A binder to this site on the phage gp6-like head-tail connector protein had to satisfy two kinds of chemistry at once. The largely helical surface mixed leucine, valine and isoleucine side chains, which favor burial, with asparagines and glutamines, which are costly to bury without hydrogen-bond partners. Everything said here about structures and binding comes from computer prediction, with nothing measured.

Target sequence: MDKEHIVNQVKLLIPNNNENPDYDKIIDFTVDKIMNDIANYCNIPIDELPNELSTVVVNMTVQAIKVNGFLDGESATNIQSLNEGDTSVTFKPMSDIYLALQGLNPITDNYTNILNNFRRLPE

Starting binder: SPEFPLTLEELEQLYEEYLETYELAVERYEETGDEGLEELIEIFQEAMDKVLDEMFRAMKEENQ

Folding the sequences together gives this model.
Amino acid sequence: MDKEHIVNQVKLLIPNNNENPDYDKIIDFTVDKIMNDIANYCNIPIDELPNELSTVVVNMTVQAIKVNGFLDGESATNIQSLNEGDTSVTFKPMSDIYLALQGLNPITDNYTNILNNFRRLPE
Amino acid sequence: SPEFPLTLEELEQLYEEYLETYELAVERYEETGDEGLEELIEIFQEAMDKVLDEMFRAMKEENQ
């Protein structure tokens, strides 16, 4: 499975509309997390993941980002910023994103039977 | 042959999740015209078609 292609497809579906400075890192780490979790579940080396699972990886990555709000920003306007005509956007710090990814369990019940069809048994 | 065929209920859930991503790709394509989104539309349309074929198989098995 080609990770770079997956990352590019996710970026097309979730563009950087809010100009998050960590956008590239967030997409890359989320795709890595999803691919590693699937590889571990299936007992497949990550570089040997079948291309048939690429649609699953894209879909799970998009859902994880949307549900957890990894790219979300909050508009923060203080009185001083209003007087200058500025509005600021505050994004989640990368440390929070990284911690959330470590605790993420992206393989829900509706995916387990799909993945079970690709699982490799010990020899 | 797969050892773990998806149930009709699981296939319906998968279809709806793929449909959500398909609709997102269509929306982004209407906004940008990017050829990569046209490819994504085709990929998810094909994935949904395969899920529909499997749903039809599962329905036939339940009617036996």

The 64-residue minibinder met the target with an N-terminal loop and two helices. The loop lay along target N113, I114, N116 and N117. Helix 1 ran from target N110 past N59 and Q63 to L13 and P15, while helix 2 covered target Q9, L12, L13, T55 and V58. Each design was made from, and compared with, the parent sequence, meaning the best found up to that point. All substitutions were in the binder.

F4W/A47M changed loop residue F4, which rested against target N116 and made a backbone hydrogen bond to N117, and A47 in helix 2, which grazed target T55. The design was predicted to bind more weakly. It could not be placed reliably on the target, so added bulk at either position was only a possible cause.

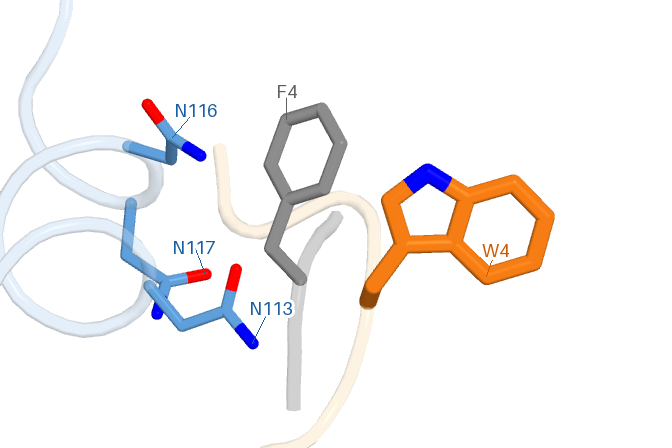
F4W overlaid on the parent's pose near target N113, N116 and N117, with the old side chain gray, the new one orange and target residues blue. Throughout, dashed lines are the polar contacts of just the one model drawn; the description keeps to bonds found in a majority of the models.

F4Y/L6M altered the same phenylalanine along with L6, a loop residue lying against target N113 and I114. The pair was predicted to boost binding and became the parent sequence. Y4 kept the contacts of F4 and also reached target N113, while M6 lay against I114. A more polar ring may have suited the asparagines, or flexible methionine may have let the loop settle better.

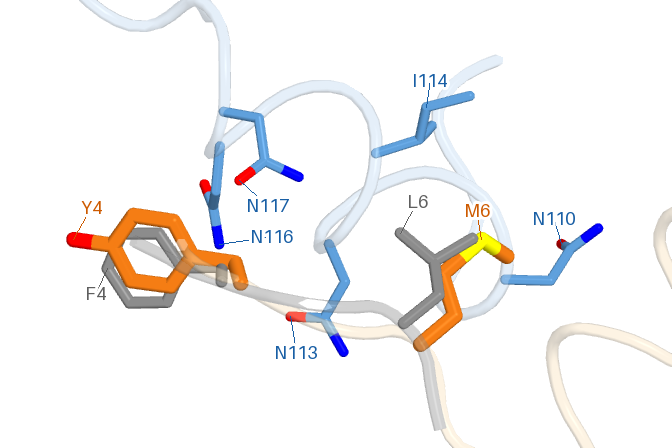
F4Y/L6M beside target N110, N113, I114, N116 and N117.

In E3L/L40W, the residues replaced were E3, whose backbone bonded to target N117, and L40, which sat against target Q9 and L13 from helix 2. Predicted binding was far weaker, and no dependable complex emerged. Tryptophan may have been too large for the space leucine filled, although E3L could have contributed.

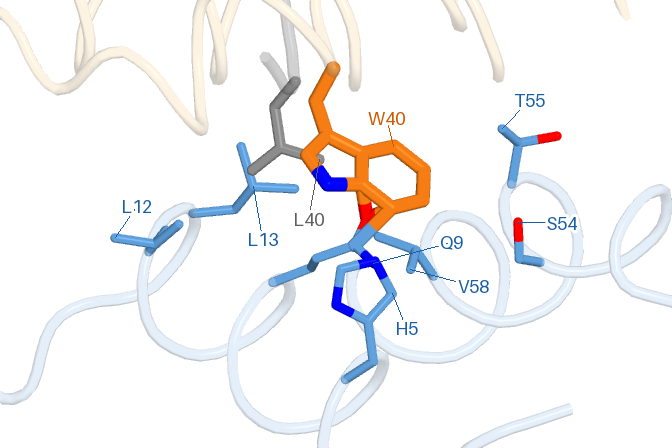
L40W among target Q9, L12, L13, T55 and V58.

Q13T/Y18E changed two helix 1 residues: Q13 brushed target N110, and Y18 covered target T55 and N59. These substitutions were predicted to diminish binding. T13 remained marginal and E18 formed a hydrogen bond to target T55, but the loop lost its contacts with target N116 and N117. One bond to a charged side chain probably made a poor exchange for a broad aromatic surface.

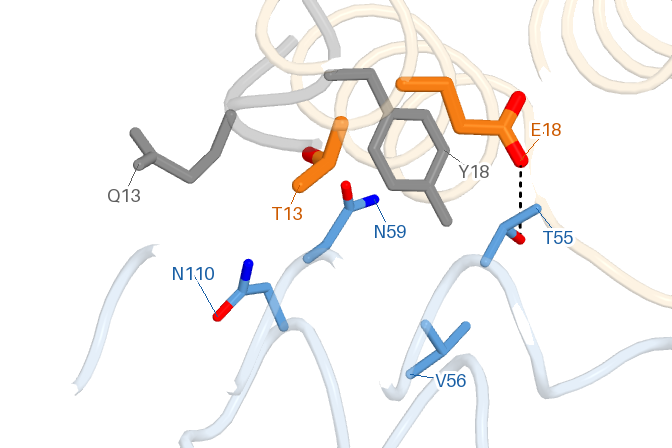
Q13T/Y18E with target T55, V56, N59 and N110.

M6F/E39A replaced the methionine against target I114 and a helix 2 glutamate at the fringe of target H5. The design was predicted to bind much more weakly. Its position on the target was uncertain; a rigid ring may have fitted badly at position 6, but the loss of E39 was not tested separately.

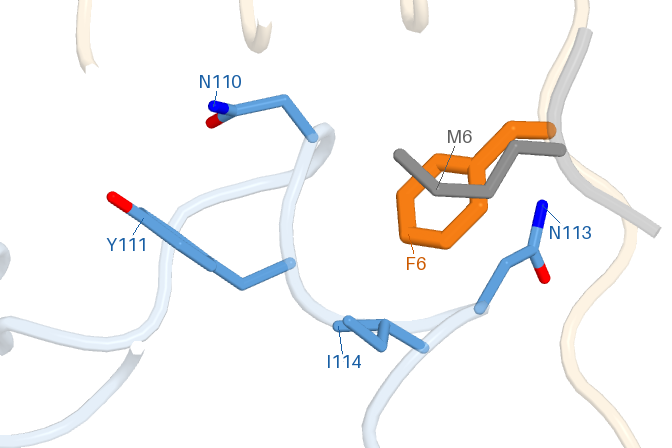
M6F overlaid on the parent's pose near target N110, Y111, N113 and I114.

Before E10L/L14W, helix 1 residue E10 touched target N110 and hydrogen-bonded to N113, and L14 leaned on target Y111. Weaker binding was predicted for this design. L10 met target D109 and N110 without the hydrogen bond, and W14 reached both Y111 and I114, yet the loop again lost target N116 and N117. Leucine likely suited its polar surroundings poorly, and the tryptophan may have displaced the loop.

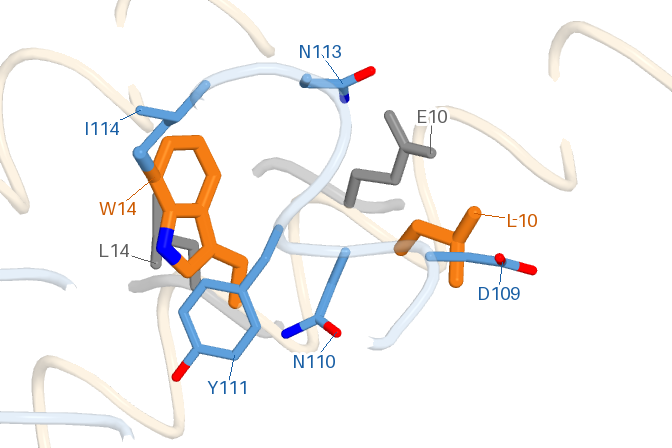
E10L/L14W with target D109, N110, Y111, N113 and I114.

L24V/L40Y exchanged two leucines, one from each helix, that both touched target L13; L40 also met Q9. This was predicted to diminish binding sharply, leaving no trustworthy arrangement of the two chains. Shortening one side chain and enlarging the other plausibly spoiled the fit around target L13.

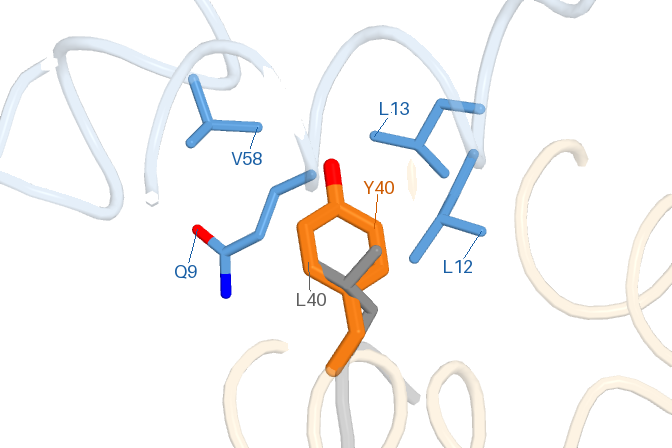
L40Y overlaid on the parent's pose near target Q9, L12, L13 and V58.

E3K/Y4F reversed the charge at position 3 and removed the hydroxyl from Y4, whose ring lay against target N113 and N116. Both old residues bonded through their backbones to target N117. Predicted binding was essentially unchanged. K3 kept its backbone bond, which needs no particular side chain, and F4 kept the ring contacts but lost its own bond. The hydroxyl thus seemed dispensable, hinting that L6M had mattered more in the earlier gain, unless E3K masked a loss.

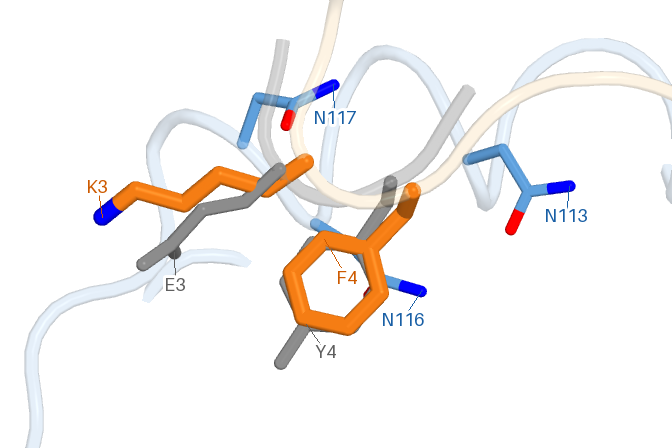
E3K/Y4F next to target N113, N116 and N117.

Q13M/E17D involved the glutamine that skimmed target N110 and E17 in helix 1, which hydrogen-bonded to target Y111. The design was predicted to bind about as tightly as the parent sequence and was not kept. M13 made fuller contact with target N110, and the shorter D17 bonded to N110 instead of Y111. One polar partner apparently served about as well as another.

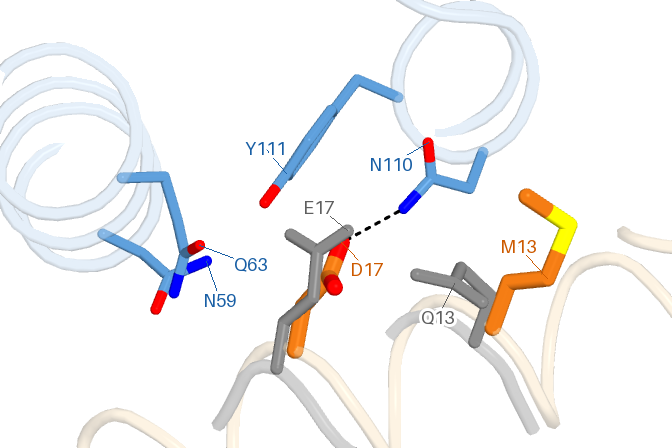
Q13M/E17D with target N59, Q63, N110 and Y111.

With P2M/E10N, the changes fell on a loop proline in faint contact with target N117 and on E10, the partner of target N110 and N113. Little difference in binding was predicted, and the parent sequence stayed. M2 found no lasting partner, while N10 lay against target D109 and N110. The bonds to target N113 and N117 disappeared, as did the contact of binder Y18 with target T55, so the contacts did not explain the even result.

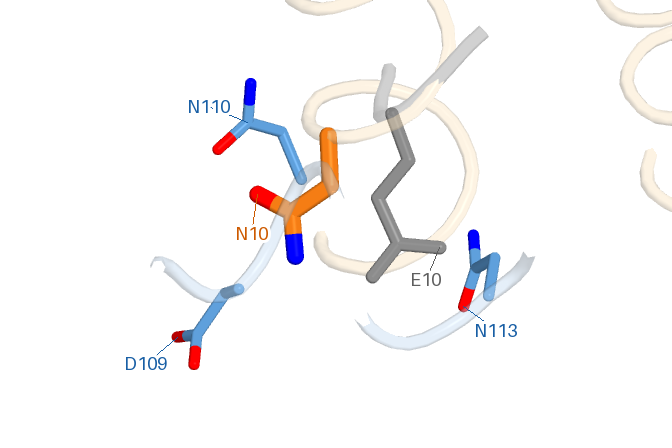
E10N near target D109, N110 and N113.

E20Q/F44M neutralized a helix 1 glutamate bonded to target Q63 and replaced the helix 2 ring that spanned target T55, V58 and N59. The prediction was for much weaker binding, with no credible model of the complex. Since glutamine can still hydrogen-bond, losing the flat hydrophobic face of F44 seemed the likelier cause.

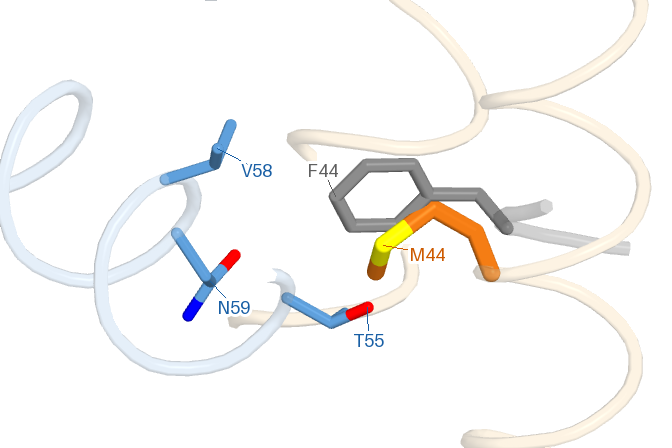
F44M beside target T55, V58 and N59.

Y4H/L24Y changed the loop ring against target N113 and N116 and the leucine against target L13. Together they were predicted to diminish binding greatly. The binder's placement was too uncertain to assign new contacts. Histidine offers less hydrophobic surface and tyrosine needs more room than leucine, so either could have been responsible.

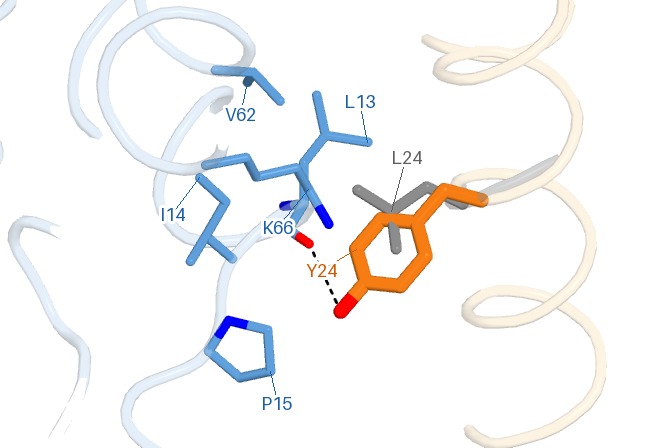
L24Y among target L13, P15, V62 and K66.

E10Q/E17S removed two negative charges from helix 1, where E10 engaged target N110 and N113 and E17 bonded to target Y111. This design was predicted to bind more tightly and took over as the parent sequence. Q10 stayed against target N110 without the bond to N113, and S17 hydrogen-bonded to target N59. Neutral polar groups may have been cheaper to bury on this amide-rich surface, especially near the acidic target D109, though the two effects were not separated.

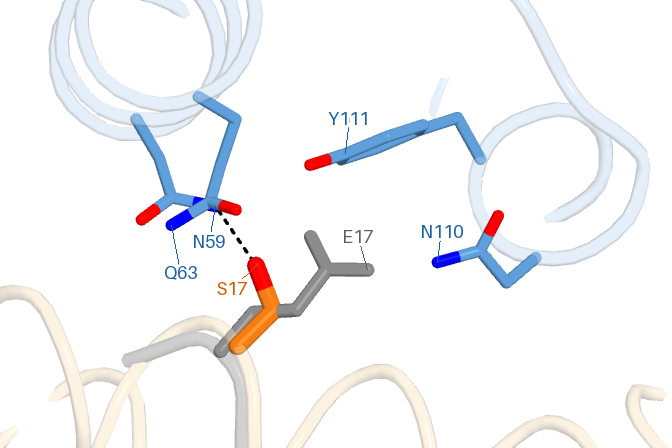
E17S with target N59, Q63, N110 and Y111.

P2F/Q13K changed two residues that by then had no consistent contact with the target. The substitutions were predicted to diminish binding. F2 did reach target I114 and N117, and K13 just grazed N110, so the contacts gave no clear reason for the decline.

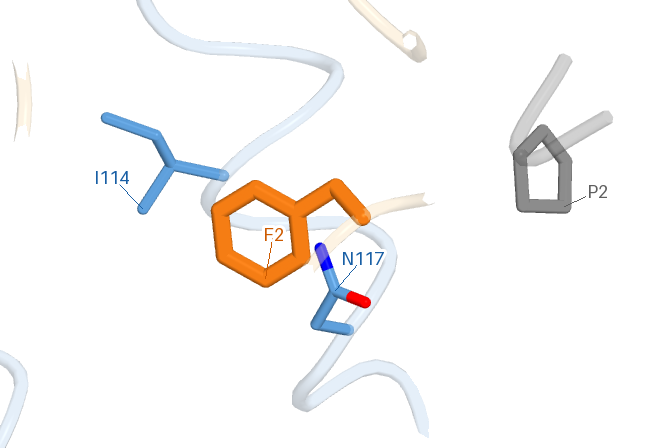
P2F near target I114 and N117, with the earlier binder overlaid on the new pose.

R28N/E46K replaced R28 in helix 1, which lay against target L13 and P15 and bonded to the L13 backbone, and E46 in helix 2, which made no regular target contact. Tighter binding was predicted, and the design was carried forward. N28 hydrogen-bonded to the backbone of both target L12 and L13, while binder T21 gained contact with target L13 and binder L24 with target K66. The short amide may have let helix 1 sit closer. K46 stayed clear of the target, but could have helped through charge or helix stability.

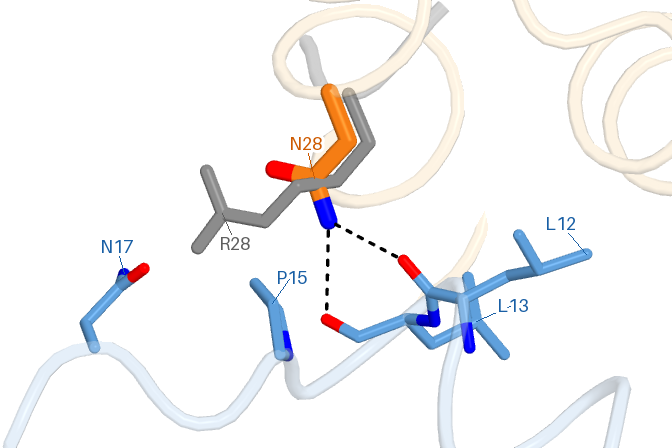
R28N beside target L12, L13, P15 and N17.

L14V/L40I introduced beta-branched side chains in place of L14, against target Y111 and I114, and L40, against target Q9, L12 and L13. The design was predicted to bind more weakly. I40 kept all three partners, but V14 no longer reached target Y111. Binder Q13 gained a bond to target N110, while binder Y4 lost target N113 and binder Q10 lost target N110. Valine's shorter reach, or the lower helix propensity of both new residues, may have loosened the fit.

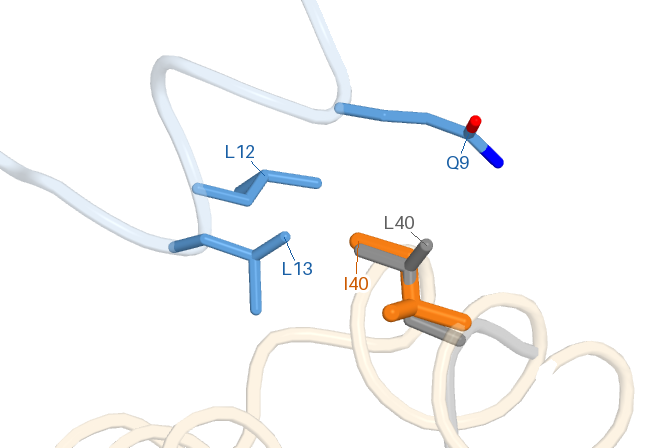
L40I against target Q9, L12 and L13.

The best design overall carried F4Y/L6M/E10Q/E17S/R28N/E46K. It had a confidently modelled interface and was predicted to bind far more tightly than the starting binder.

Final sequence: SPEYPMTLEQLEQLYESYLETYELAVENYEETGDEGLEELIEIFQKAMDKVLDEMFRAMKEENQ

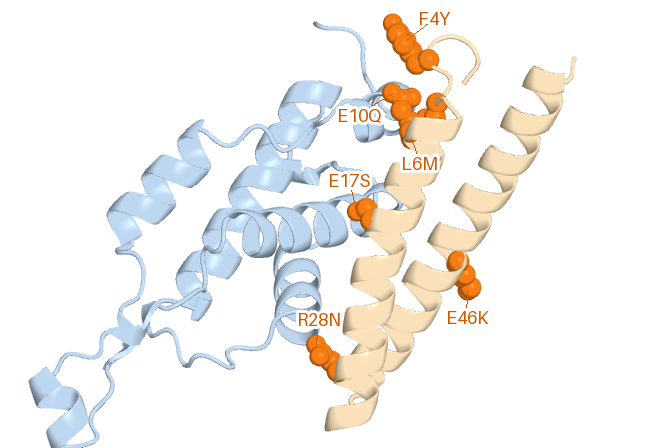
The final complex, with the target pale blue, the binder pale orange and side chains that differ from the start as orange spheres.

Because substitutions came in pairs, preferences at single positions remained inferences. The predictions favored a hydrophobic framework of binder L24, L37 and L40 around target L12, L13 and K66, with L14 against target Y111 and I114. They favored aromatic rings at binder positions 18 and 44 near target N59, tyrosine or phenylalanine at 4 against target N113 and N116, and flexible methionine at 6 beside target I114. Designs that enlarged the side chain at 6, 14, 24 or 40, put a beta-branched one at 14, 24 or 40, or removed the ring at 18 or 44 all had weaker predicted binding. At the polar contacts, the predictions favored neutral side chains: Q10 against target N110, S17 and T21 bonding to target N59, S17 also to Q63, and N28 to the backbone of target L12 and L13.